Editing a minibinder against a DUF6293 domain-containing protein

Target, a DUF6293 domain-containing protein or one domain of it: MGKKKLIKYFLREKPSMMLVRLRDKSKPRYPSIIAKEVDCTYAHTVRVLQELEKHGLITFEKKGRRKIIRLTKEGQEIADSLLKLINLLEK

Starting binder, 67 residues: MKNKIKEIIKSVIETAKENGDDEVMEELLKKYGSSEEEALEIAKLYAEEYDDLDEVLELIKEVEKEQ

In silico complex, binder last:
Amino acid sequence: MGKKKLIKYFLREKPSMMLVRLRDKSKPRYPSIIAKEVDCTYAHTVRVLQELEKHGLITFEKKGRRKIIRLTKEGQEIADSLLKLINLLEK
Amino acid sequence: MKNKIKEIIKSVIETAKENGDDEVMEELLKKYGSSEEEALEIAKLYAEEYDDLDEVLELIKEVEKEQ
């Protein structure tokens, strides 16, 4: 896992918000839903999510007929830290 | 070849509409009008998300071999 590659991703608003939106476990998380919530194209959203999976921050899990996205333990820690950083920067 | 691409796009749009995936449907319709290659990429990504689209994935693989 390239630490510099992840930093580059998370210094951009859209990838950071995608990981933060995955913290919401109240409903199934699909790439199309994430794309809508962060106002990003579907194709770009899937590309980012696949890179996050490659680095061990998320998994895709089959639930019925669809694959849903789940944060890994590391992904959760990064998502929580990103939200804290975002909140500090918005002050 | 073009008939296969049209069939692929139509099938994915229908599934996206049924699922309420408006962003996928809108992106596909827009790209199909301007770039079939980009439309196929979107269709492939969506078809990999769903078990119900395995036949579409096979059609996409056939089109990719012919390109």
């Amino acid at each position: 896992m390239g630490k510099k590659k992840l930093i580059k991703y998370f210094l951009r608003e859209k990838p950071s918000m995608m990981l933060v939106r995955l913290r919401d476990k109240s409903k199934p998380r699909y790439p199309s839903i994430i794309a809508k919530e962060v106002d990003c194209t579907y194709a770009h959203t899937v590309r980012v999510l696949q890179e996050l999976e490659k680095h061990g921050l998320i998994t895709f899990e089959k639930k019925g007929r669809r694959k849903i996205i789940r944060l890994t333990k590391e992904g959760q820690e990064i998502a929580d830290s990103l939200l804290k950083l975002i909140n500090l920067l918005e002050k | 070849m073009k008939n296969k691409i049209k069939e692929i796009i139509k099938s994915v749009i229908e599934t996206a509409k049924e699922n309420g995936d408006d962003e996928v449907m809108e992106e596909l319709l827009k790209k199909y009008g301007s770039s079939e290659e980009e439309a196929l990429e979107i269709a492939k990504l969506y078809a990999e998300e769903y078990d119900d689209l395995d036949e579409v994935l096979e059609l996409i693989k056939e089109v990719e071999k012919e390109q």

The target site combines nonpolar and aromatic residues, including P31, Y42, A43 and V46, with several positively charged lysines and arginines. The starting binder meets it with its second and third helices and nearby loops.

Nothing here is measured: the structures are computed, and each outcome comes from comparing predicted interfaces. Every step edits the baseline, meaning the best design so far. Residues belong to the binder unless marked as the target's.

Step 1. Judge the Y50→V variant: does binding drop? Prediction: Yes, it drops. Y50, in the loop after helix 3, lies against target R66 and hydrogen-bonds to it. Valine has neither the ring nor the hydroxyl, which may explain the loss, though the variant cannot be placed reliably on the target.

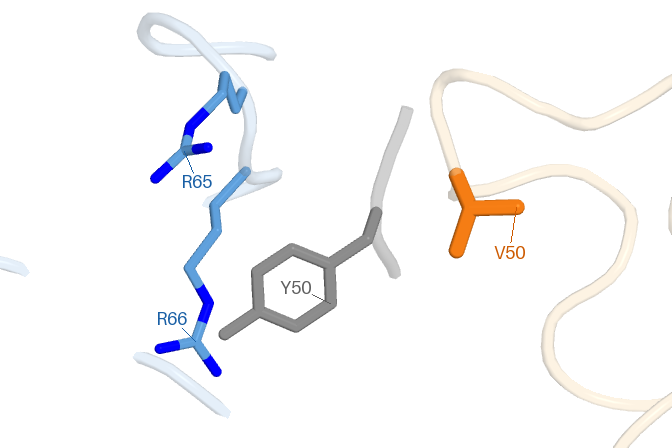
Y50→V overlaid on the earlier pose near target R65 and R66, with the old side chain gray, the new one orange and target residues blue. Here and below, any dashes link polar atoms that lie close in one sampled model; the discussion ignores those that don't recur across predictions.

Step 2. Which way does affinity move with V24→K, E27→W, E49→I and D52→W? Prediction: Downward. In the baseline, V24 and E27 of helix 2 and E49 of helix 3 all meet target Y42, while E49 and D52 form salt bridges with target R66 and R65, respectively. The variant's position is uncertain, and no single edit can be blamed.

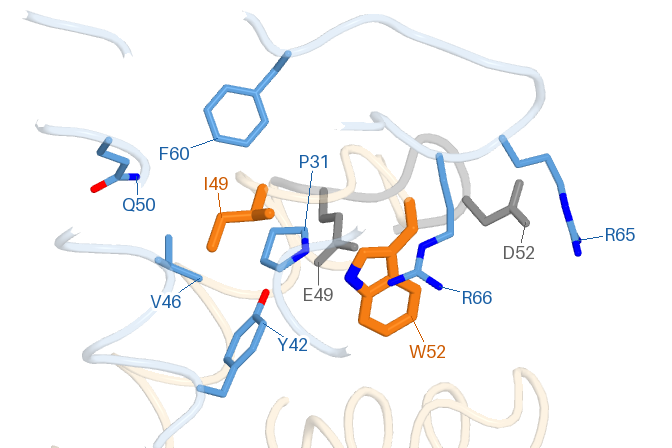
E49→I and D52→W overlaid on the earlier pose, with target residues including Y42, R65 and R66.

Step 3. Weaker or stronger: the binder with D21→H and D52→T? Prediction: Weaker. Both loop aspartates pair with arginines, D21 with target R66 and D52 with target R65, and D21 also hydrogen-bonds to target S32. Removing negative charge here plausibly hurts, but the new contacts are unresolved.

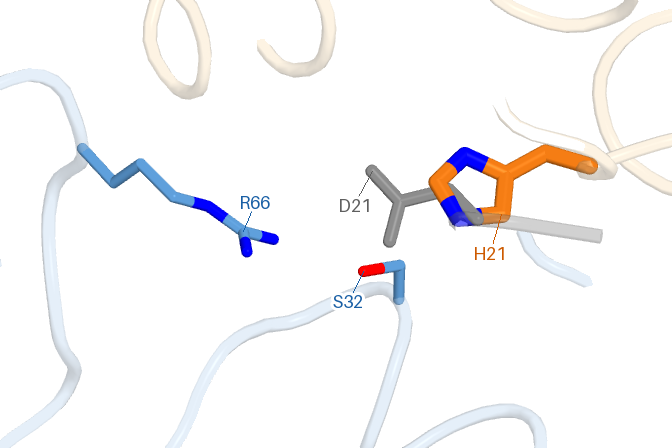
D21→H beside target S32 and R66.

Step 4. Do E7→I, T15→V, K30→E and I42→V improve on the baseline? Prediction: Yes, an improvement. The first three positions make no lasting target contact, and residue 42 in helix 3 only grazes target Y42 and A43, before and after. The contacts do not explain the gain. All four edits carry forward.

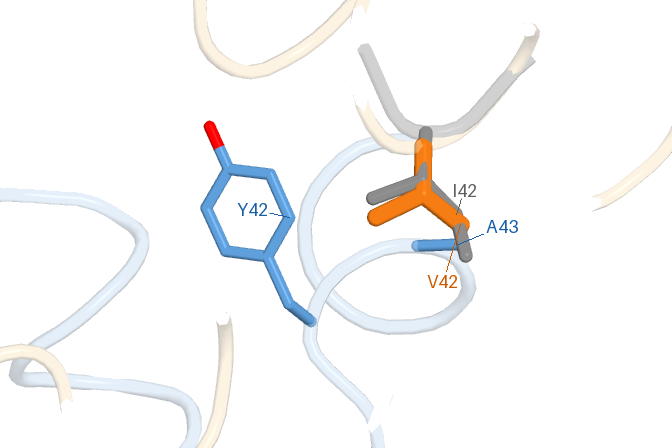
I42→V near target Y42 and A43.

Step 5. Is E27→D with E49→L an upgrade for binding? Prediction: No, it's a sideways move. D27 keeps the hydrogen bonds to the backbone of target Y42 and A43 but loses touch with target T41. L49 trades polar bonds to target Y42 and R66 for wider packing across target P31, V46, F60 and K67, and E23 now touches target A35. Gains and losses may cancel, and neither edit is kept.

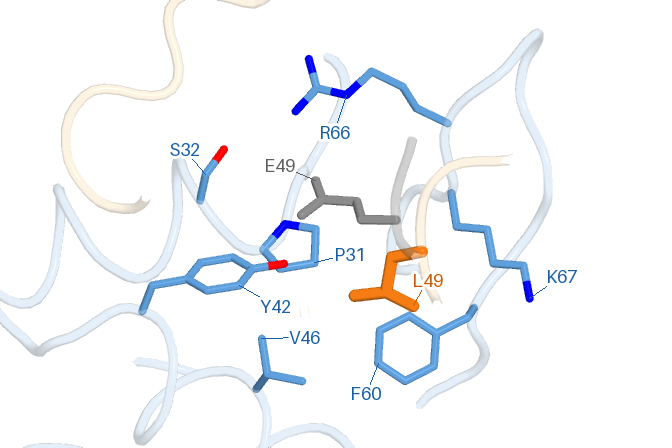
E49→L among target residues including P31, V46, F60 and K67.

Step 6. Statement: L45→A would impair recognition of the target. True? Prediction: True, recognition is impaired. L45 in helix 3 rests on target A43 and V46. With alanine, no dependable binding arrangement emerges, suggesting that this baseline relies on leucine's nonpolar contact.

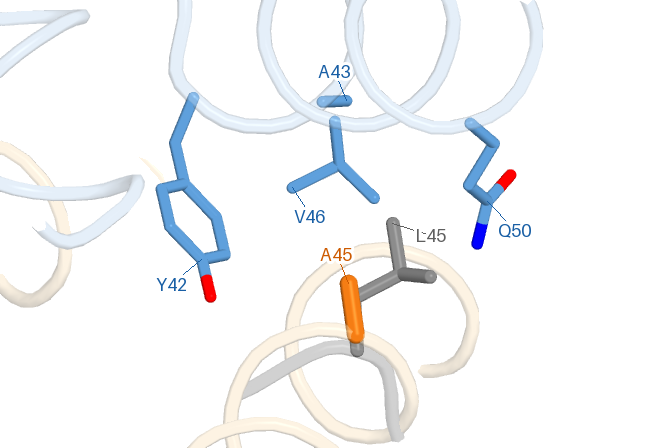
L45→A facing target Y42, A43, V46 and Q50.

Step 7. Judge the variant with E23→D, E27→L, L45→I and E48→R: does binding drop? Prediction: Yes, it drops steeply. Leucine cannot reproduce E27's side-chain hydrogen bonds to the target backbone, isoleucine reshapes the residue facing target A43 and V46, and R48 adds positive charge near target K67. Any of these could matter, as could shortening E23 beside target K36, but the modelled complex is too uncertain to say.

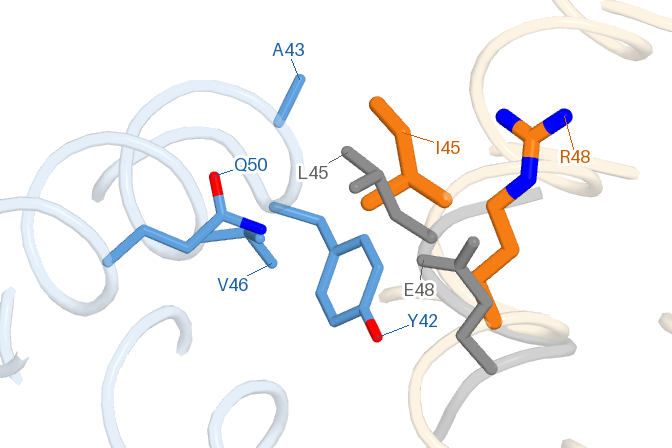
L45→I and E48→R with target Y42, A43, V46 and Q50.

Step 8. Which way does affinity move with E23→D and E49→M? Prediction: Upward. M49 gives up glutamate's bonds to target Y42 and R66 and settles against target P31, F60 and K67, keeping its backbone hydrogen bond to that lysine. E48 gains a backbone hydrogen bond to target K67, and D51 gains packing against target K62. D23 only brushes target K36, so methionine's flexible, nonpolar chain is the likelier cause, although it is not tested alone. Both edits carry forward.

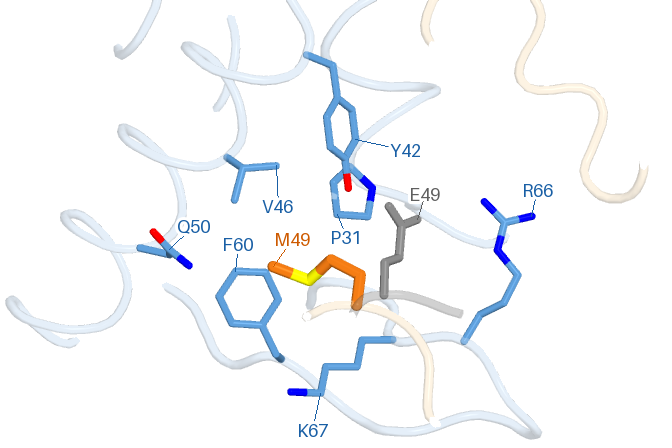
E49→M among target residues including P31, F60 and K67.

Step 9. Weaker or stronger: this baseline with L45→A? Prediction: Stronger. Alanine keeps contact with target A43 and V46, adds target Y42 and leaves target R47. E48 now forms a salt bridge with that arginine and M49 reaches target V46, though E27 loses its hydrogen bond to target A43. The same edit hurts in step 6, and only D23 and M49 distinguish the two baselines. Perhaps, once methionine supplies a nonpolar anchor, a small residue lets helix 3 sit more snugly. A45 carries forward.

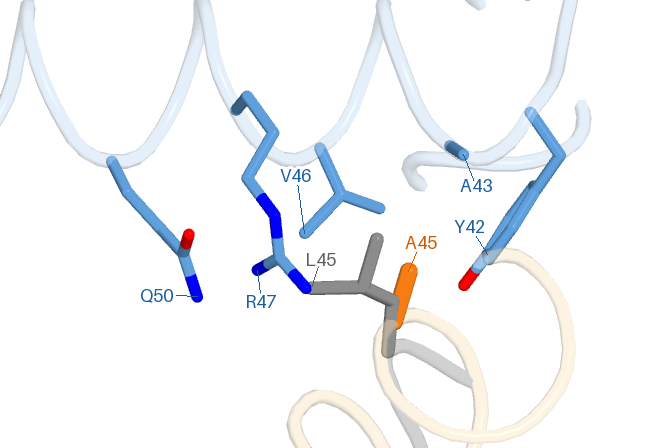
L45→A facing target Y42, A43, V46, R47 and Q50.

Step 10. Do E41→R and E48→L improve on the baseline? Prediction: No, a large step backward. Both helix 3 glutamates form salt bridges with target R47, and both bridges vanish. R41 finds no stable partner, L48 loses the hydrogen bond to target Q50, and A45 parts from target A43. This patch appears to favor acidic partners.

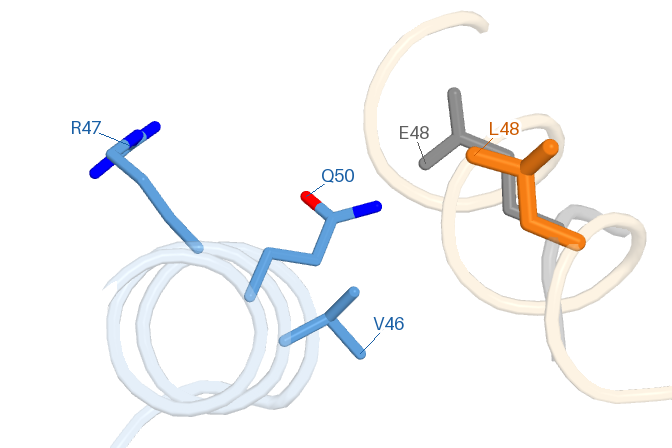
E48→L beside target V46, R47 and Q50.

Step 11. Is E48→D with D51→A an upgrade for binding? Prediction: No, it's a downgrade. D48 keeps the charge but loses target R47 and Q50, probably because it is shorter. In the loop, A51 retains its backbone hydrogen bond to target R65 but loses the salt bridge and packing with target K62. A45 also loses target A43. Either edit could be responsible.

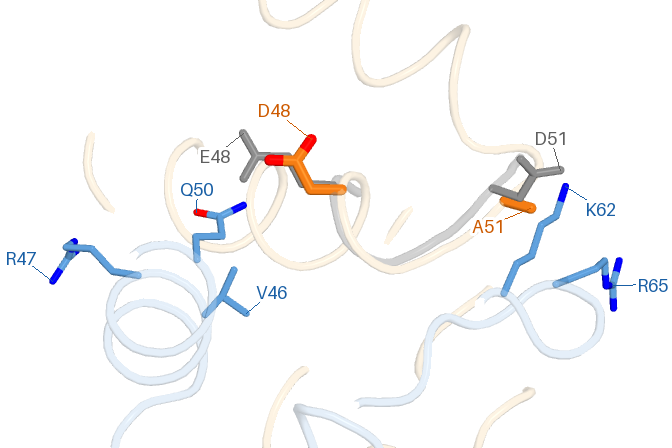
E48→D and D51→A with target V46, R47, Q50, K62 and R65.

Step 12. Statement: K44→R with E58→A would impair recognition. True? Prediction: Not true; recognition stays steady. K44 in helix 3 hardly reaches target R47, and R44 puts a like charge close to it at no evident net cost. Position 58 in helix 4 has no lasting contact either way, while D52 adds packing against target R65. Neither edit is kept.

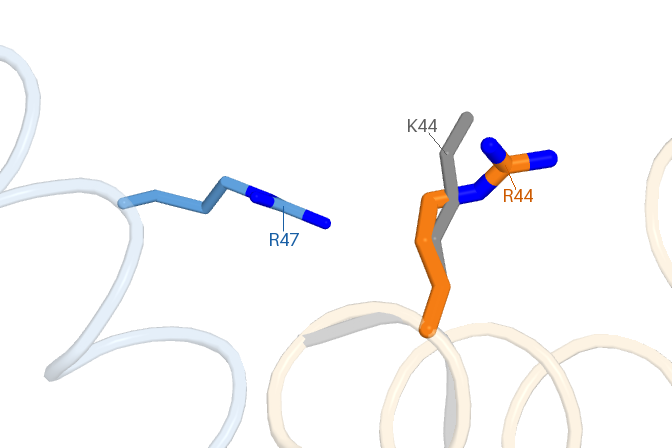
K44→R near target R47.

Step 13. Judge the variant with D21→Y, V24→L, K44→Y and A45→Y: does binding drop? Prediction: Yes, it drops sharply. The edits remove the acid that pairs with target R66 and enlarge residues 24 and 45, both already touching target Y42. Crowding is a reasonable guess, but there is no trustworthy placement to confirm it or to separate the edits.

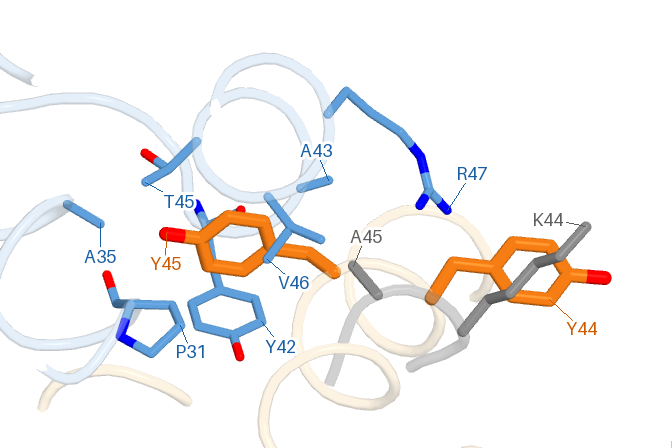
A45→Y and K44→Y overlaid on the earlier pose, with target residues including Y42, A43, V46 and R47.

Step 14. Which way does affinity move with E48→H? Prediction: Downward. Histidine keeps the backbone hydrogen bond to target K67 but loses both the salt bridge to target R47 and the hydrogen bond to target Q50, and A45 slips off target A43. A mostly neutral ring seems a poor substitute for a long acid.

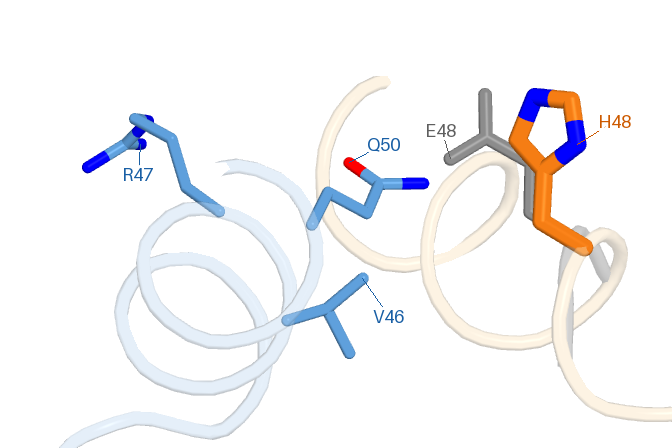
E48→H beside target V46, R47 and Q50.

Step 15. Weaker or stronger: the binder with N19→H? Prediction: Neither. Both side chains at this helix 1 position lean on target R66. D21 loses its salt bridge to that arginine, so the bridge may be dispensable in this setting. The baseline keeps N19.

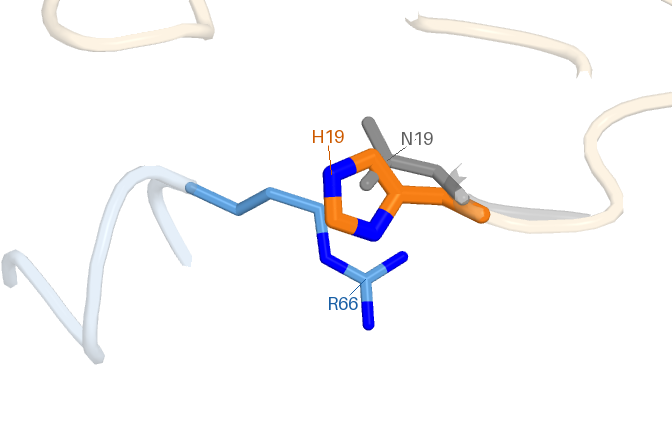
N19→H beside target R66.

Step 16. Does M49→D improve on the baseline? Prediction: No, a large step backward. Methionine fits among target P31, V46, F60 and K67, whereas the aspartate variant finds no convincing position. A short, charged side chain probably leaves this largely nonpolar pocket unfilled and is costly to bury.

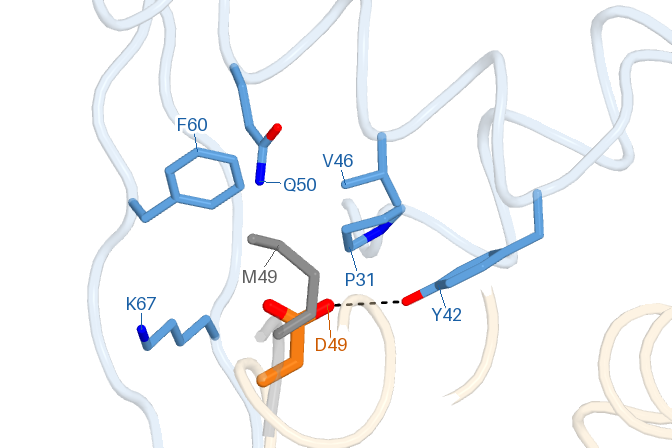
M49→D among target residues including P31, V46, F60 and K67.

Step 17. Is E48→Q an upgrade for binding? Prediction: No, it's a downgrade. Glutamine matches glutamate's length and keeps the hydrogen bonds to target Q50 and K67. The salt bridge to target R47 goes, along with A45's contact with target A43. This suggests that charge matters here as well as reach.

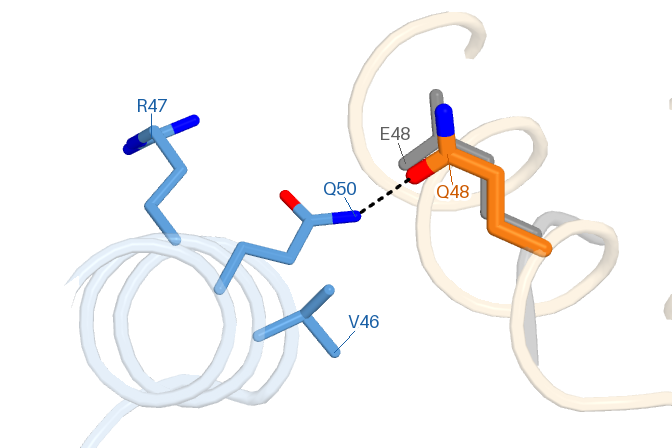
E48→Q beside target V46, R47 and Q50.

Step 18. Statement: A45→L with M49→Q would impair recognition. True? Prediction: True, recognition is greatly impaired. Q49 still touches target P31 and F60 but stops packing against target V46 and K67. L45 loses target Y42, and E48 loses target R47 and Q50. E27 regains its hydrogen bond to target A43 and D52 leans on target R65, but these do not compensate. Bulk at 45 and polarity at 49 may together unseat helix 3.

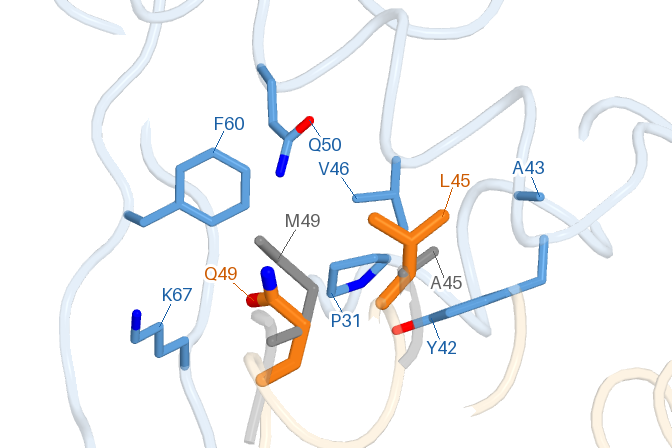
A45→L and M49→Q with target residues including P31, Y42, V46 and F60.

Step 19. Judge the variant with E37→K, A45→L, M49→Q and Y50→V: does binding drop? Prediction: Yes, it drops. Positions 45, 48 and 49 lose the same contacts as in step 18. V50 keeps target R66 but loses target R65, D51 stops packing against target K62, and residue 37 in helix 3 makes no lasting contact either way. The contacts do not explain why this drop is smaller than in step 18.

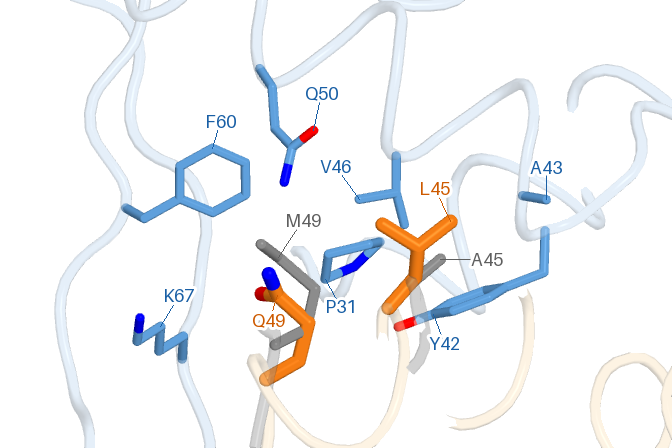
A45→L and M49→Q with target residues including A43, V46, F60 and K67.

The best design overall comes from step 9 and carries E7→I, T15→V, E23→D, K30→E, I42→V, L45→A and E49→M. It is predicted to bind far better than the start, with a confidently modelled interface.

Final binder: MKNKIKIIIKSVIEVAKENGDDDVMEELLEKYGSSEEEALEVAKAYAEMYDDLDEVLELIKEVEKEQ

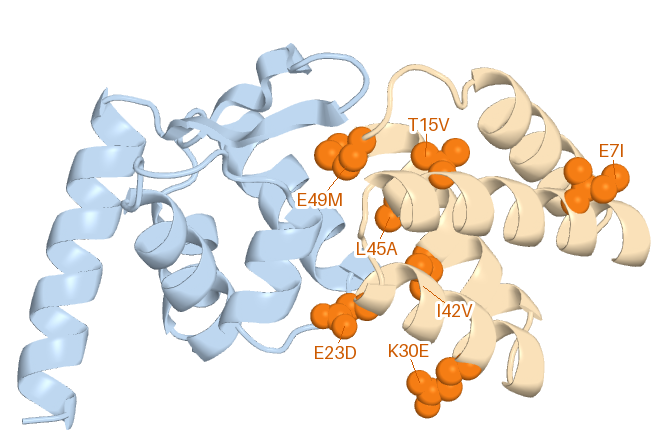
The whole final complex, with the target pale blue, the binder pale orange and side chains that differ from the start as orange spheres.

What does this target want from a binder? The predictions favor an interface centered on helix 3. Position 49 suits a long nonpolar side chain, such as methionine, against target P31, V46, F60 and K67. With that in place, position 45 suits a small alanine against target Y42, A43 and V46. Position 48 favors glutamate, whose charge and length appear to let it engage both target R47 and Q50.

Around this center, the favored design sets acids opposite positive charges: D21 at target R66, D23 at target K36, E41 at target R47, D51 at target K62 and D52 at target R65. V24, E27 and Y46 surround target Y42. None of these residues is edited alone, so their individual worth is less certain. Y50 lies against target R65 and R66, and tyrosine is preferred to valine in the one direct comparison.

The predictions argue against aspartate at 49, against shortening or neutralizing E48, and, from combined edits, against stripping the surrounding acids or pairing bulk at 45 with glutamine at 49. They also favor judging an edit in its context, since L45→A hurts one baseline and helps another.